# Reading the interface between a minibinder and phosphatase TM_1254

The target is the phosphorylated carbohydrates phosphatase TM_1254 from Eubacteriales. Its binding site is a mostly helical surface, where charged side chains lie beside a nonpolar patch.

Target sequence: MTTFLFDMDGTLFDTEKYYNRAWKQAISDSGYELPEEEVLKLRSLGRPFALEQFQRWFGPEVDYLAIREHRKELMKDFLSGQIPLKPAVPETLRFLKAQGYRLAVVTATGPEQAEHNLCTAGIRQYFDAVICATMVERGKPAPDVYAYACHTLGVTPEECYAVEDSPNGVRSAHDAGCRVIMIPDLTQPDKATGKLLYRKLDTFGALINMPVE

Starting binder, 63 residues: MSEEERRLRRILERLREIDEELFEMAEEERKRDPGSERYRRLVEMLRIVFMMIRMVLRMLEAL

Here is the predicted structure of the unmutated complex.
Amino acid sequence: MTTFLFDMDGTLFDTEKYYNRAWKQAISDSGYELPEEEVLKLRSLGRPFALEQFQRWFGPEVDYLAIREHRKELMKDFLSGQIPLKPAVPETLRFLKAQGYRLAVVTATGPEQAEHNLCTAGIRQYFDAVICATMVERGKPAPDVYAYACHTLGVTPEECYAVEDSPNGVRSAHDAGCRVIMIPDLTQPDKATGKLLYRKLDTFGALINMPVE
Amino acid sequence: MSEEERRLRRILERLREIDEELFEMAEEERKRDPGSERYRRLVEMLRIVFMMIRMVLRMLEAL
Repeated sequence: MTTFLFDMDGTLFDTEKYYNRAWKQAISDSGYELPEEEVLKLRSLGRPFALEQFQRWFGPEVDYLAIREHRKELMKDFLSGQIPLKPAVPETLRFLKAQGYRLAVVTATGPEQAEHNLCTAGIRQYFDAVICATMVERGKPAPDVYAYACHTLGVTPEECYAVEDSPNGVRSAHDAGCRVIMIPDLTQPDKATGKLLYRKLDTFGALINMPVE
Repeated sequence: MSEEERRLRRILERLREIDEELFEMAEEERKRDPGSERYRRLVEMLRIVFMMIRMVLRMLEAL
């Protein structure tokens, strides 16, 4: 194992709770209503699957892009210029890097925003690459973004640990061939998601106990 | 904020400073000679400090 591939929101950043709130409010403000468990399906859900999910819920005339832009505005308000980290993230990244691992981000966020958020949180310097969903045709749960990350870094997926917090991210990394480590955020894995895991950890800092291979 | 919390946060701040210094030293030595005994020692020190940080964070969470 030579490489760690990290999801960003919900894994490095303590932000998935704000995405969930922002989606609920943006959907409600647009005149729609969903049960809580349906909103959770949007976690890490990328192009084109997010649009398809909105059309399944609300029909083909739904203005997904307007709702998504409103969600982005709400996120800015909820974060108030801050990017909160999960506990022990910087220390863990430093330890893994000091062990000789390559570290990269694999995120649904666009490249300009991802760079900004990583710099604002003070952890950008630990990553050798930042891989964004806009660099591939299909987002999570499709394997495209993780396959592209491995290609960009010149590694095989079998050399990579992928660290994820959500079912869509877990599926994406697993189907690319990575060893998936899940660190649950809003919800624990269901049976189907659990079958895809190399390991489940309770905290980000527990990555210190991963074997050096 | 309780006195216990204040003391733990001061300890955490100092441990983070030590962690950052050890990381820089370990990275410099890794680039120079990743097989050296000095590099192995620095990584072990980094591991110990990081374990202390995790313990302090758990204590703060319990408050």

The structures and outcomes here are all predictions, with no experimental measurement behind them.

The binder's first helix faces target Glu91, Arg94 and Lys97, while its second covers target Ala88, Phe95 and Ile208. Each trial mutates the best binder so far, called the template.

## Trial 1: Arg47→His

Is the Arg47→His variant predicted to bind more tightly than the template?

Prediction: No, much less tightly.

Arg47, on the binder's second helix, lies against target Phe95 and Ile208. With histidine, the binder has no reliable placement, perhaps because this shorter side chain cannot reach the patch. Arginine stays.

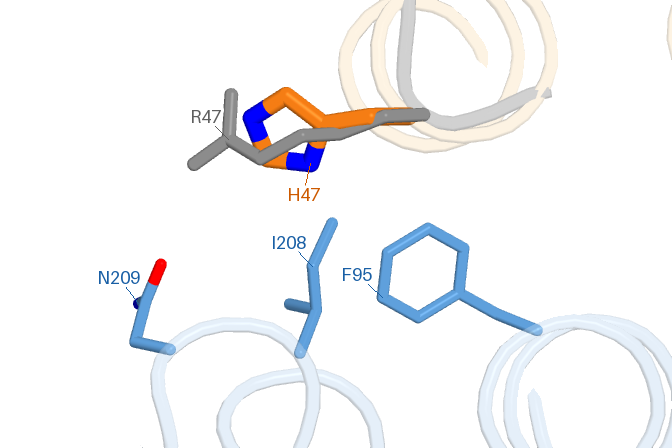
Arg47→His overlaid on the template's pose, with the old side chain gray, the new one orange, and target Phe95, Ile208 and Asn209 blue. Dashes in these pictures mark polar contacts in a single prediction; a bond that most other predictions lack is treated as absent in the text.

## Trial 2: Asp19→Thr, Tyr39→Thr and Arg47→Lys

Are Asp19→Thr, Tyr39→Thr and Arg47→Lys together positive, negative or null for predicted affinity?

Prediction: Negative, most likely.

In the template, Asp19 forms a salt bridge with target Arg94, Tyr39 hydrogen-bonds to the backbone of target Ala98, and Arg47 meets the nonpolar patch. The variant's position is uncertain. Threonine lacks aspartate's charge and tyrosine's reach, but no single mutation can be blamed. The set is dropped.

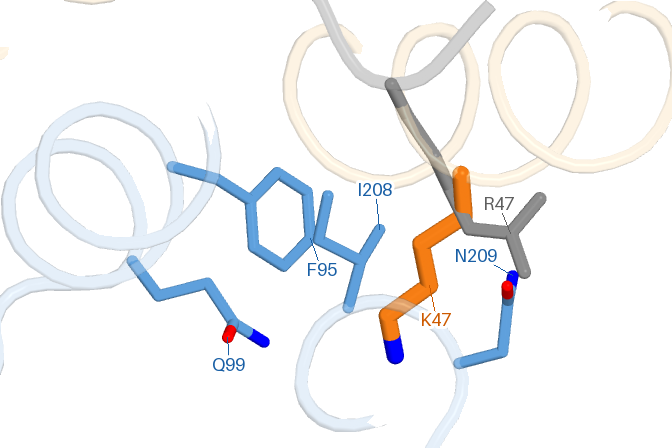
Arg47→Lys beside target Phe95, Gln99, Ile208 and Asn209.

## Trial 3: Phe23→Arg

Does the Phe23→Arg variant retain, exceed or fall short of the template's modelled binding?

Prediction: It falls far short.

Phe23, on the first helix, nestles among target Arg94, Lys97 and Tyr126. Arginine yields no convincing complex, plausibly because it replaces a flat nonpolar ring with a positive charge between two others. Phenylalanine remains.

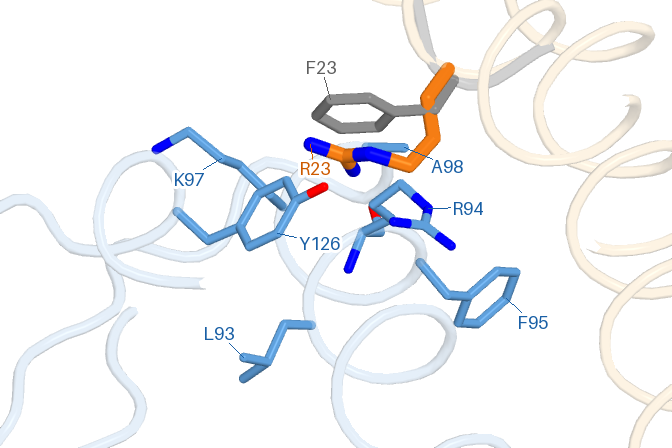
Phe23→Arg overlaid on the template's pose, near target Arg94, Lys97 and Tyr126.

## Trial 4: Arg54→Met

With Arg54→Met, is computed binding increased, decreased or unchanged?

Prediction: Increased.

On the second helix, Arg54 touches target Gly205, whereas methionine settles against target Ala88. A flexible, uncharged chain probably suits that small nonpolar residue. This variant becomes the template.

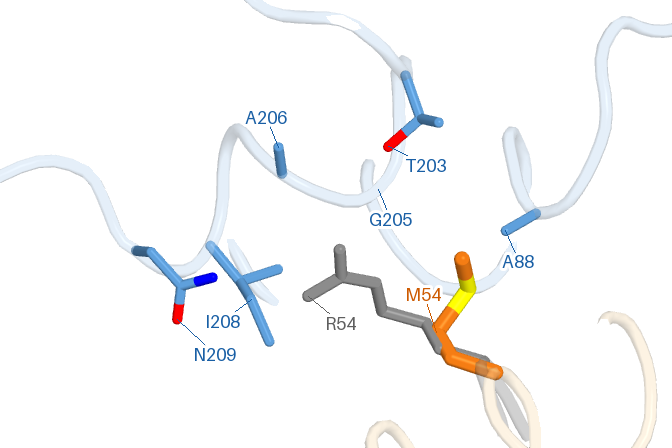
Arg54→Met with target Ala88, Gly205 and Ile208.

## Trial 5: Phe23→Leu

Would Phe23→Leu be expected to raise or lower binding relative to the template?

Prediction: Lower it sharply, most likely.

The binder's ring now contacts target Ala98 as well as Arg94, Lys97 and Tyr126. Leucine gives no dependable arrangement, suggesting that nonpolar character cannot substitute for a broad aromatic face. The template stands.

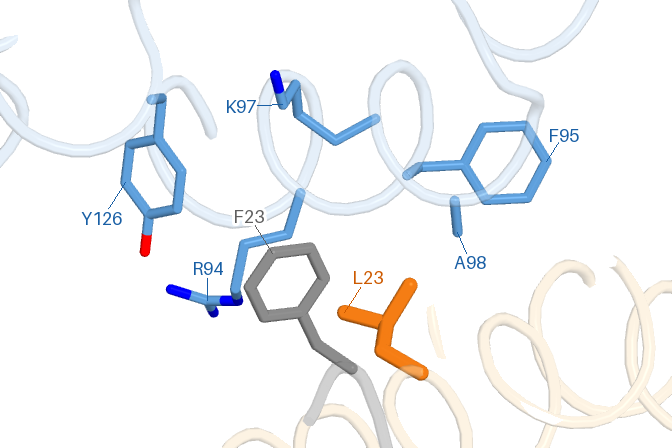
Phe23→Leu among target Arg94, Lys97, Ala98 and Tyr126.

## Trial 6: Glu27→Arg

In the model, does Glu27→Arg tighten or loosen the complex?

Prediction: It loosens it greatly.

Glu27, on the first helix, rests against target Lys97. Reversing its charge probably introduces repulsion, and the binder finds no clear seat. Glutamate is kept.

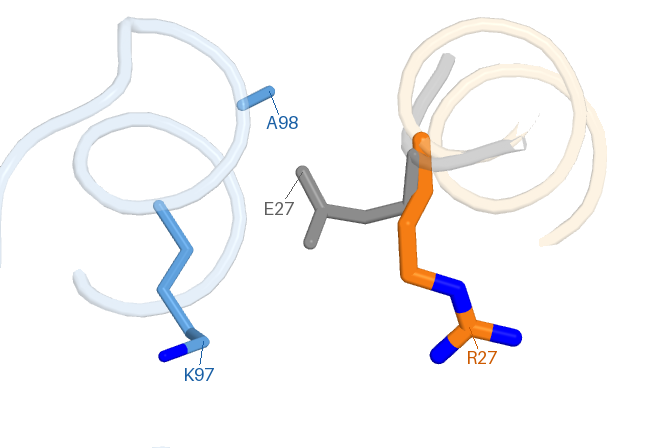
Glu27→Arg beside target Lys97 and Ala98.

## Trial 7: Glu20→Asp, Val43→Gln and Phe50→Ser

Should we expect tighter binding from Glu20→Asp, Val43→Gln and Phe50→Ser together?

Prediction: No, far weaker binding.

Binder Glu20 touches target Arg94, Val43 meets target Phe95, and Phe50 spans target Ala88, Glu91, Thr92, Gly205 and Ile208. The variant cannot be placed reliably. Lost nonpolar packing is a plausible cause, though the three effects cannot be separated. None is adopted.

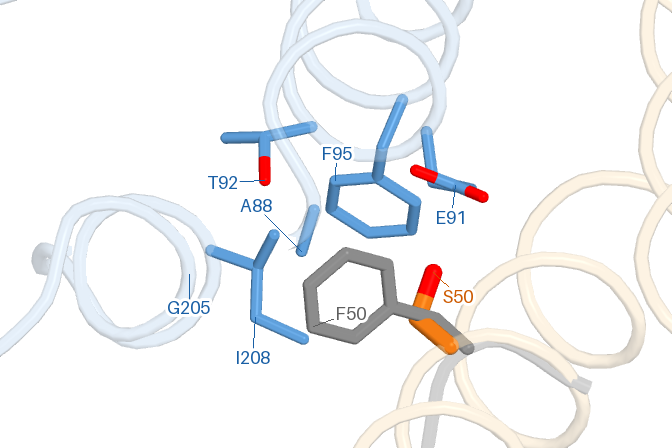
Phe50→Ser overlaid on the template's pose, near target Glu91, Thr92, Gly205 and Ile208.

## Trial 8: Ala26→Gly

How would you rate Ala26→Gly for predicted affinity: positive, negative or null?

Prediction: Negative, most likely.

Binder Ala26 only grazes target Ala98, and glycine makes no lasting contact. Neighbours also let go: Glu20 of target Arg94, Phe23 of target Ala98, and Glu27 of target Lys97. Glycine's flexibility may unsettle the first helix. Alanine stays.

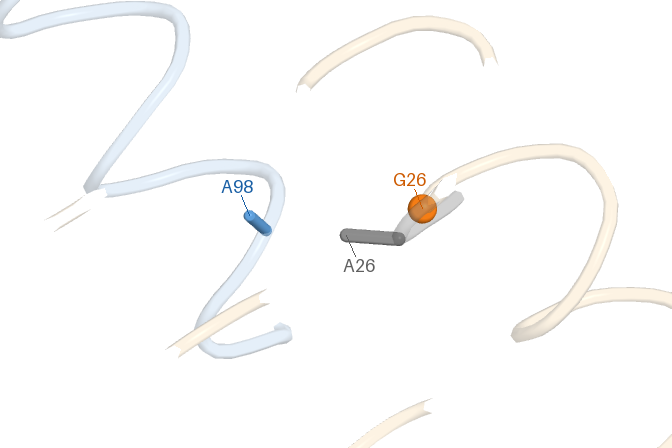
Ala26→Gly opposite target Ala98.

## Trial 9: Phe23→Tyr

Will the Phe23→Tyr variant match, exceed or fall short of the template's computed binding?

Prediction: It falls short.

Tyrosine keeps the same target partners, Arg94, Lys97, Ala98 and Tyr126, so the contacts do not explain the decline. Its added hydroxyl may be awkward to accommodate. The template keeps phenylalanine.

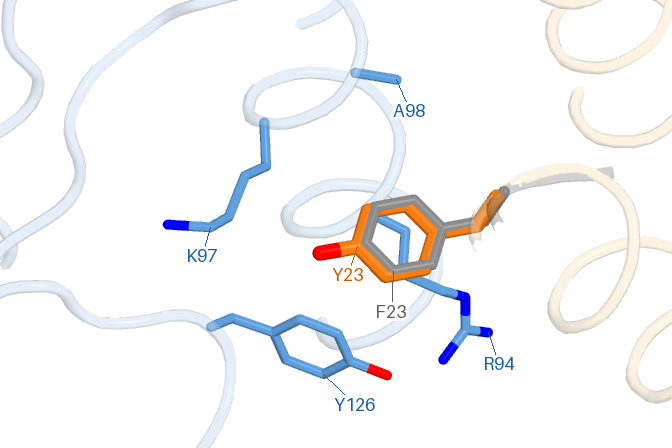
Phe23→Tyr among target Arg94, Lys97, Ala98 and Tyr126.

## Trial 10: Phe23→Ile

Does Phe23→Ile leave modelled binding increased, decreased or unchanged?

Prediction: Greatly decreased.

With isoleucine, no trustworthy complex emerges. Like leucine, this branched chain probably cannot reproduce the ring's fit against target Arg94, Lys97, Ala98 and Tyr126. The mutation is set aside.

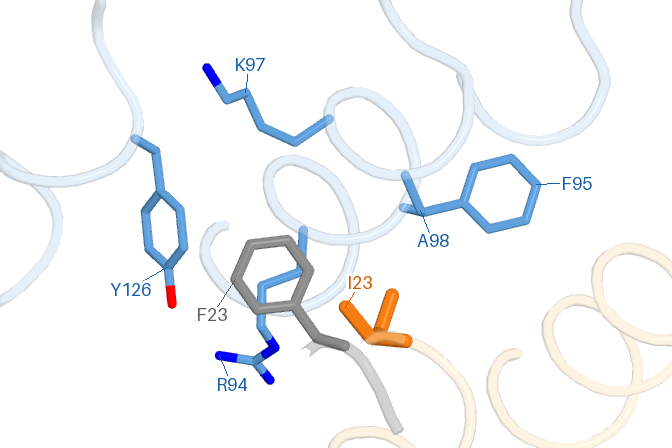
Phe23→Ile with target Arg94, Lys97, Ala98 and Tyr126.

## Trial 11: Arg47→Lys

Would Arg47→Lys alone be expected to raise or lower binding?

Prediction: Raise it, most likely.

In this template, Arg47 leans on target Phe95 and hydrogen-bonds to the backbone of target Ile208. Lysine keeps only the Phe95 contact, which leaves the gain unexplained. The result does suggest that one or both threonines caused the loss in trial 2. Lys47 enters the template.

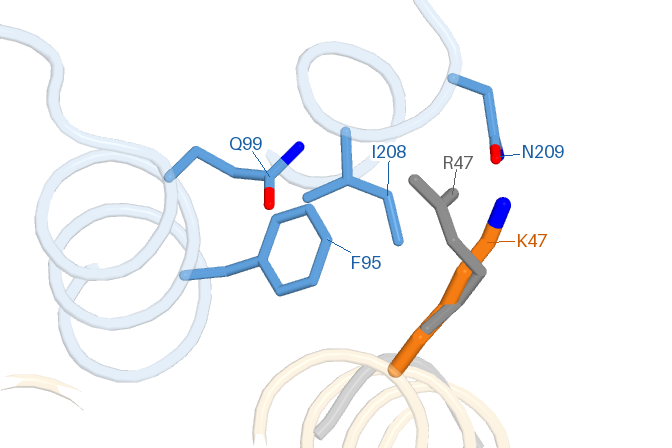
Arg47→Lys near target Phe95, Gln99, Ile208 and Asn209.

## Trial 12: Tyr39→Trp

Does Tyr39→Trp tighten or loosen the modelled complex?

Prediction: It tightens it.

At this second-helix position, tryptophan preserves tyrosine's hydrogen bond to the backbone of target Ala98 and adds contact with target Gln99. The larger ring probably helps by covering more surface while still offering a hydrogen-bond donor. Trp39 is carried forward.

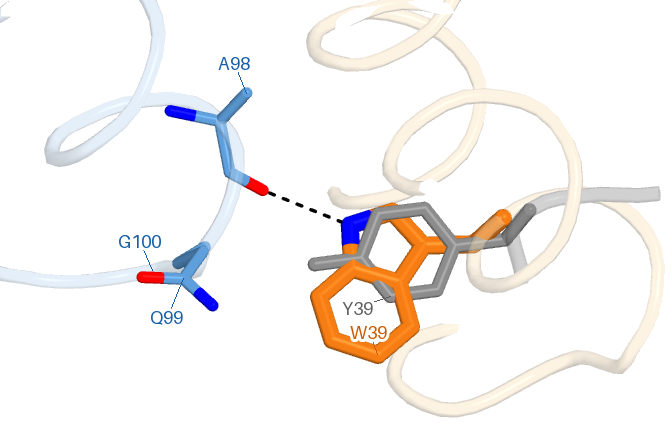
Tyr39→Trp beside target Ala98, Gln99 and Gly100.

## Trial 13: Glu27→Arg

With Lys47 and Trp39 in place, is a Glu27→Arg variant predicted to bind more tightly than the template?

Prediction: No, much less tightly.

Glutamate touches target Lys97, but arginine finds no stable partner. The same outcome in two templates strengthens the case for charge repulsion. Glu27 remains.

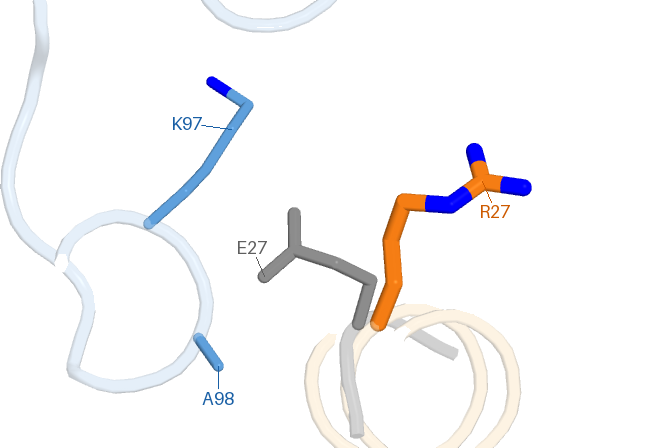
Glu27→Arg with target Lys97 and Ala98.

## Trial 14: Leu46→Tyr

Is Leu46→Tyr positive, negative or null for computed affinity?

Prediction: Strongly negative, most likely.

Leu46, on the second helix, sits against target Phe95. Tyrosine leaves the binder's placement unresolved, perhaps because its long, polar-tipped ring crowds a space suited to leucine. The template is unchanged.

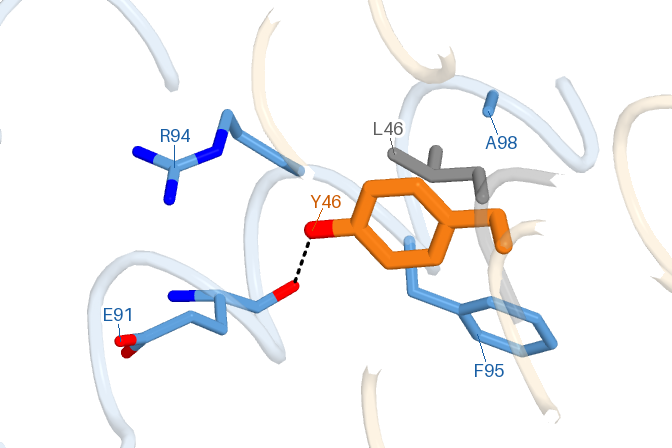
Leu46→Tyr near target Glu91, Arg94, Phe95 and Ala98.

## Trial 15: Trp39→Gly

Does the Trp39→Gly variant retain, exceed or fall short of the template's predicted binding?

Prediction: It falls short.

Glycine gives up both the hydrogen bond to target Ala98 and the packing against target Gln99, which probably accounts for the loss. Tryptophan stays.

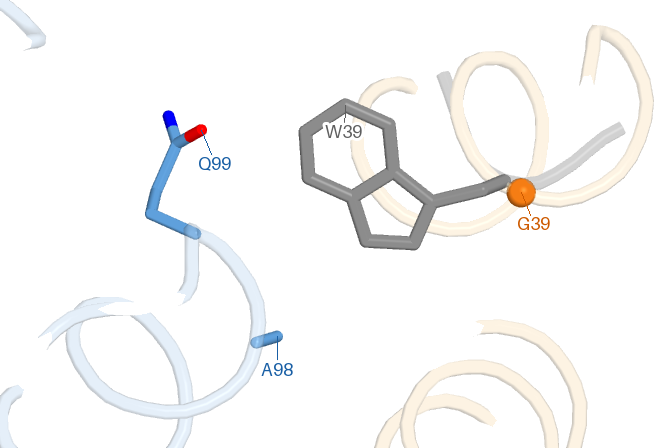
Trp39→Gly beside target Ala98 and Gln99.

## Trial 16: Glu27→Asp, Lys47→Trp and Leu57→Met

With Glu27→Asp, Lys47→Trp and Leu57→Met combined, is modelled binding increased, decreased or unchanged?

Prediction: Increased.

Binder Asp27 keeps the negative charge but only brushes target Lys97. Lys47 touches target Phe95 and Ile208 in this template, while Trp47 engages just Phe95. Near the second helix's end, Met57 reaches target Pro87, where leucine has no consistent contact. Binder Arg30 also gains a hydrogen bond to the backbone of target Lys97. These new contacts may contribute, but no mutation can be credited alone. All three are kept.

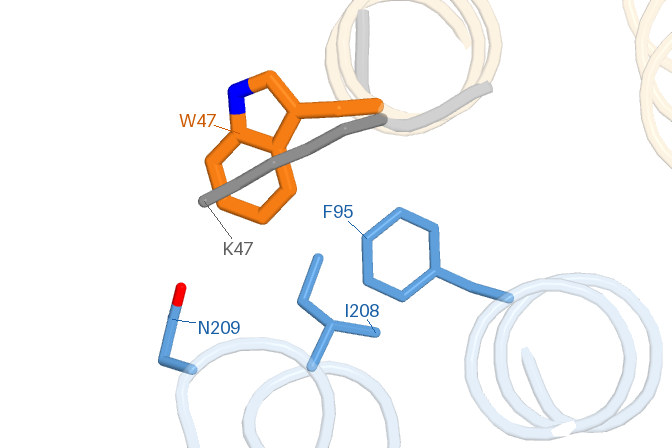
Lys47→Trp with target Phe95, Ile208 and Asn209.

## What does this target want from a binder?

The best design overall comes from trial 16 and is predicted to bind far better than the start. It differs by Glu27→Asp, Tyr39→Trp, Arg47→Trp, Arg54→Met and Leu57→Met.

Final binder: MSEEERRLRRILERLREIDEELFEMADEERKRDPGSERWRRLVEMLWIVFMMIMMVMRMLEAL

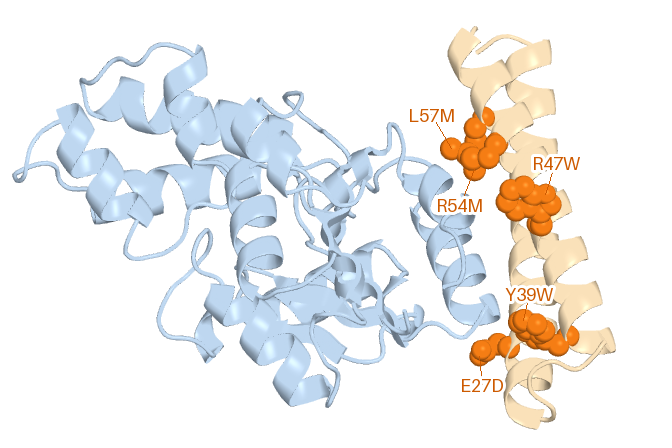
The whole final complex, with the target pale blue, the binder pale orange and side chains that differ from the start as orange spheres.

On the binder's first helix, the predictions favor phenylalanine at 23, alanine over glycine at 26, and an acidic residue at 27 near target Lys97. Binder Arg16 and Asp19 form salt bridges with target Glu91 and Arg94, and binder Arg30 bonds to the target's backbone, though none is tested alone.

On the second helix, they favor tryptophan at 39 and methionine at 54, flanking a largely nonpolar face. Binder Val43, Leu46 and Trp47 gather around target Phe95, with lysine also serving at 47. Binder Phe50 spans target Glu91, Thr92, Gly205 and Ile208, and binder Met57 extends the interface to target Pro87. Support for Val43, Trp47, Phe50 and Met57 comes only from contacts and combined mutations.

The predictions disfavor arginine at binder positions 23 and 27, aliphatic chains or, less severely, tyrosine at 23, glycine at 26 or 39, tyrosine at 46, and histidine at 47.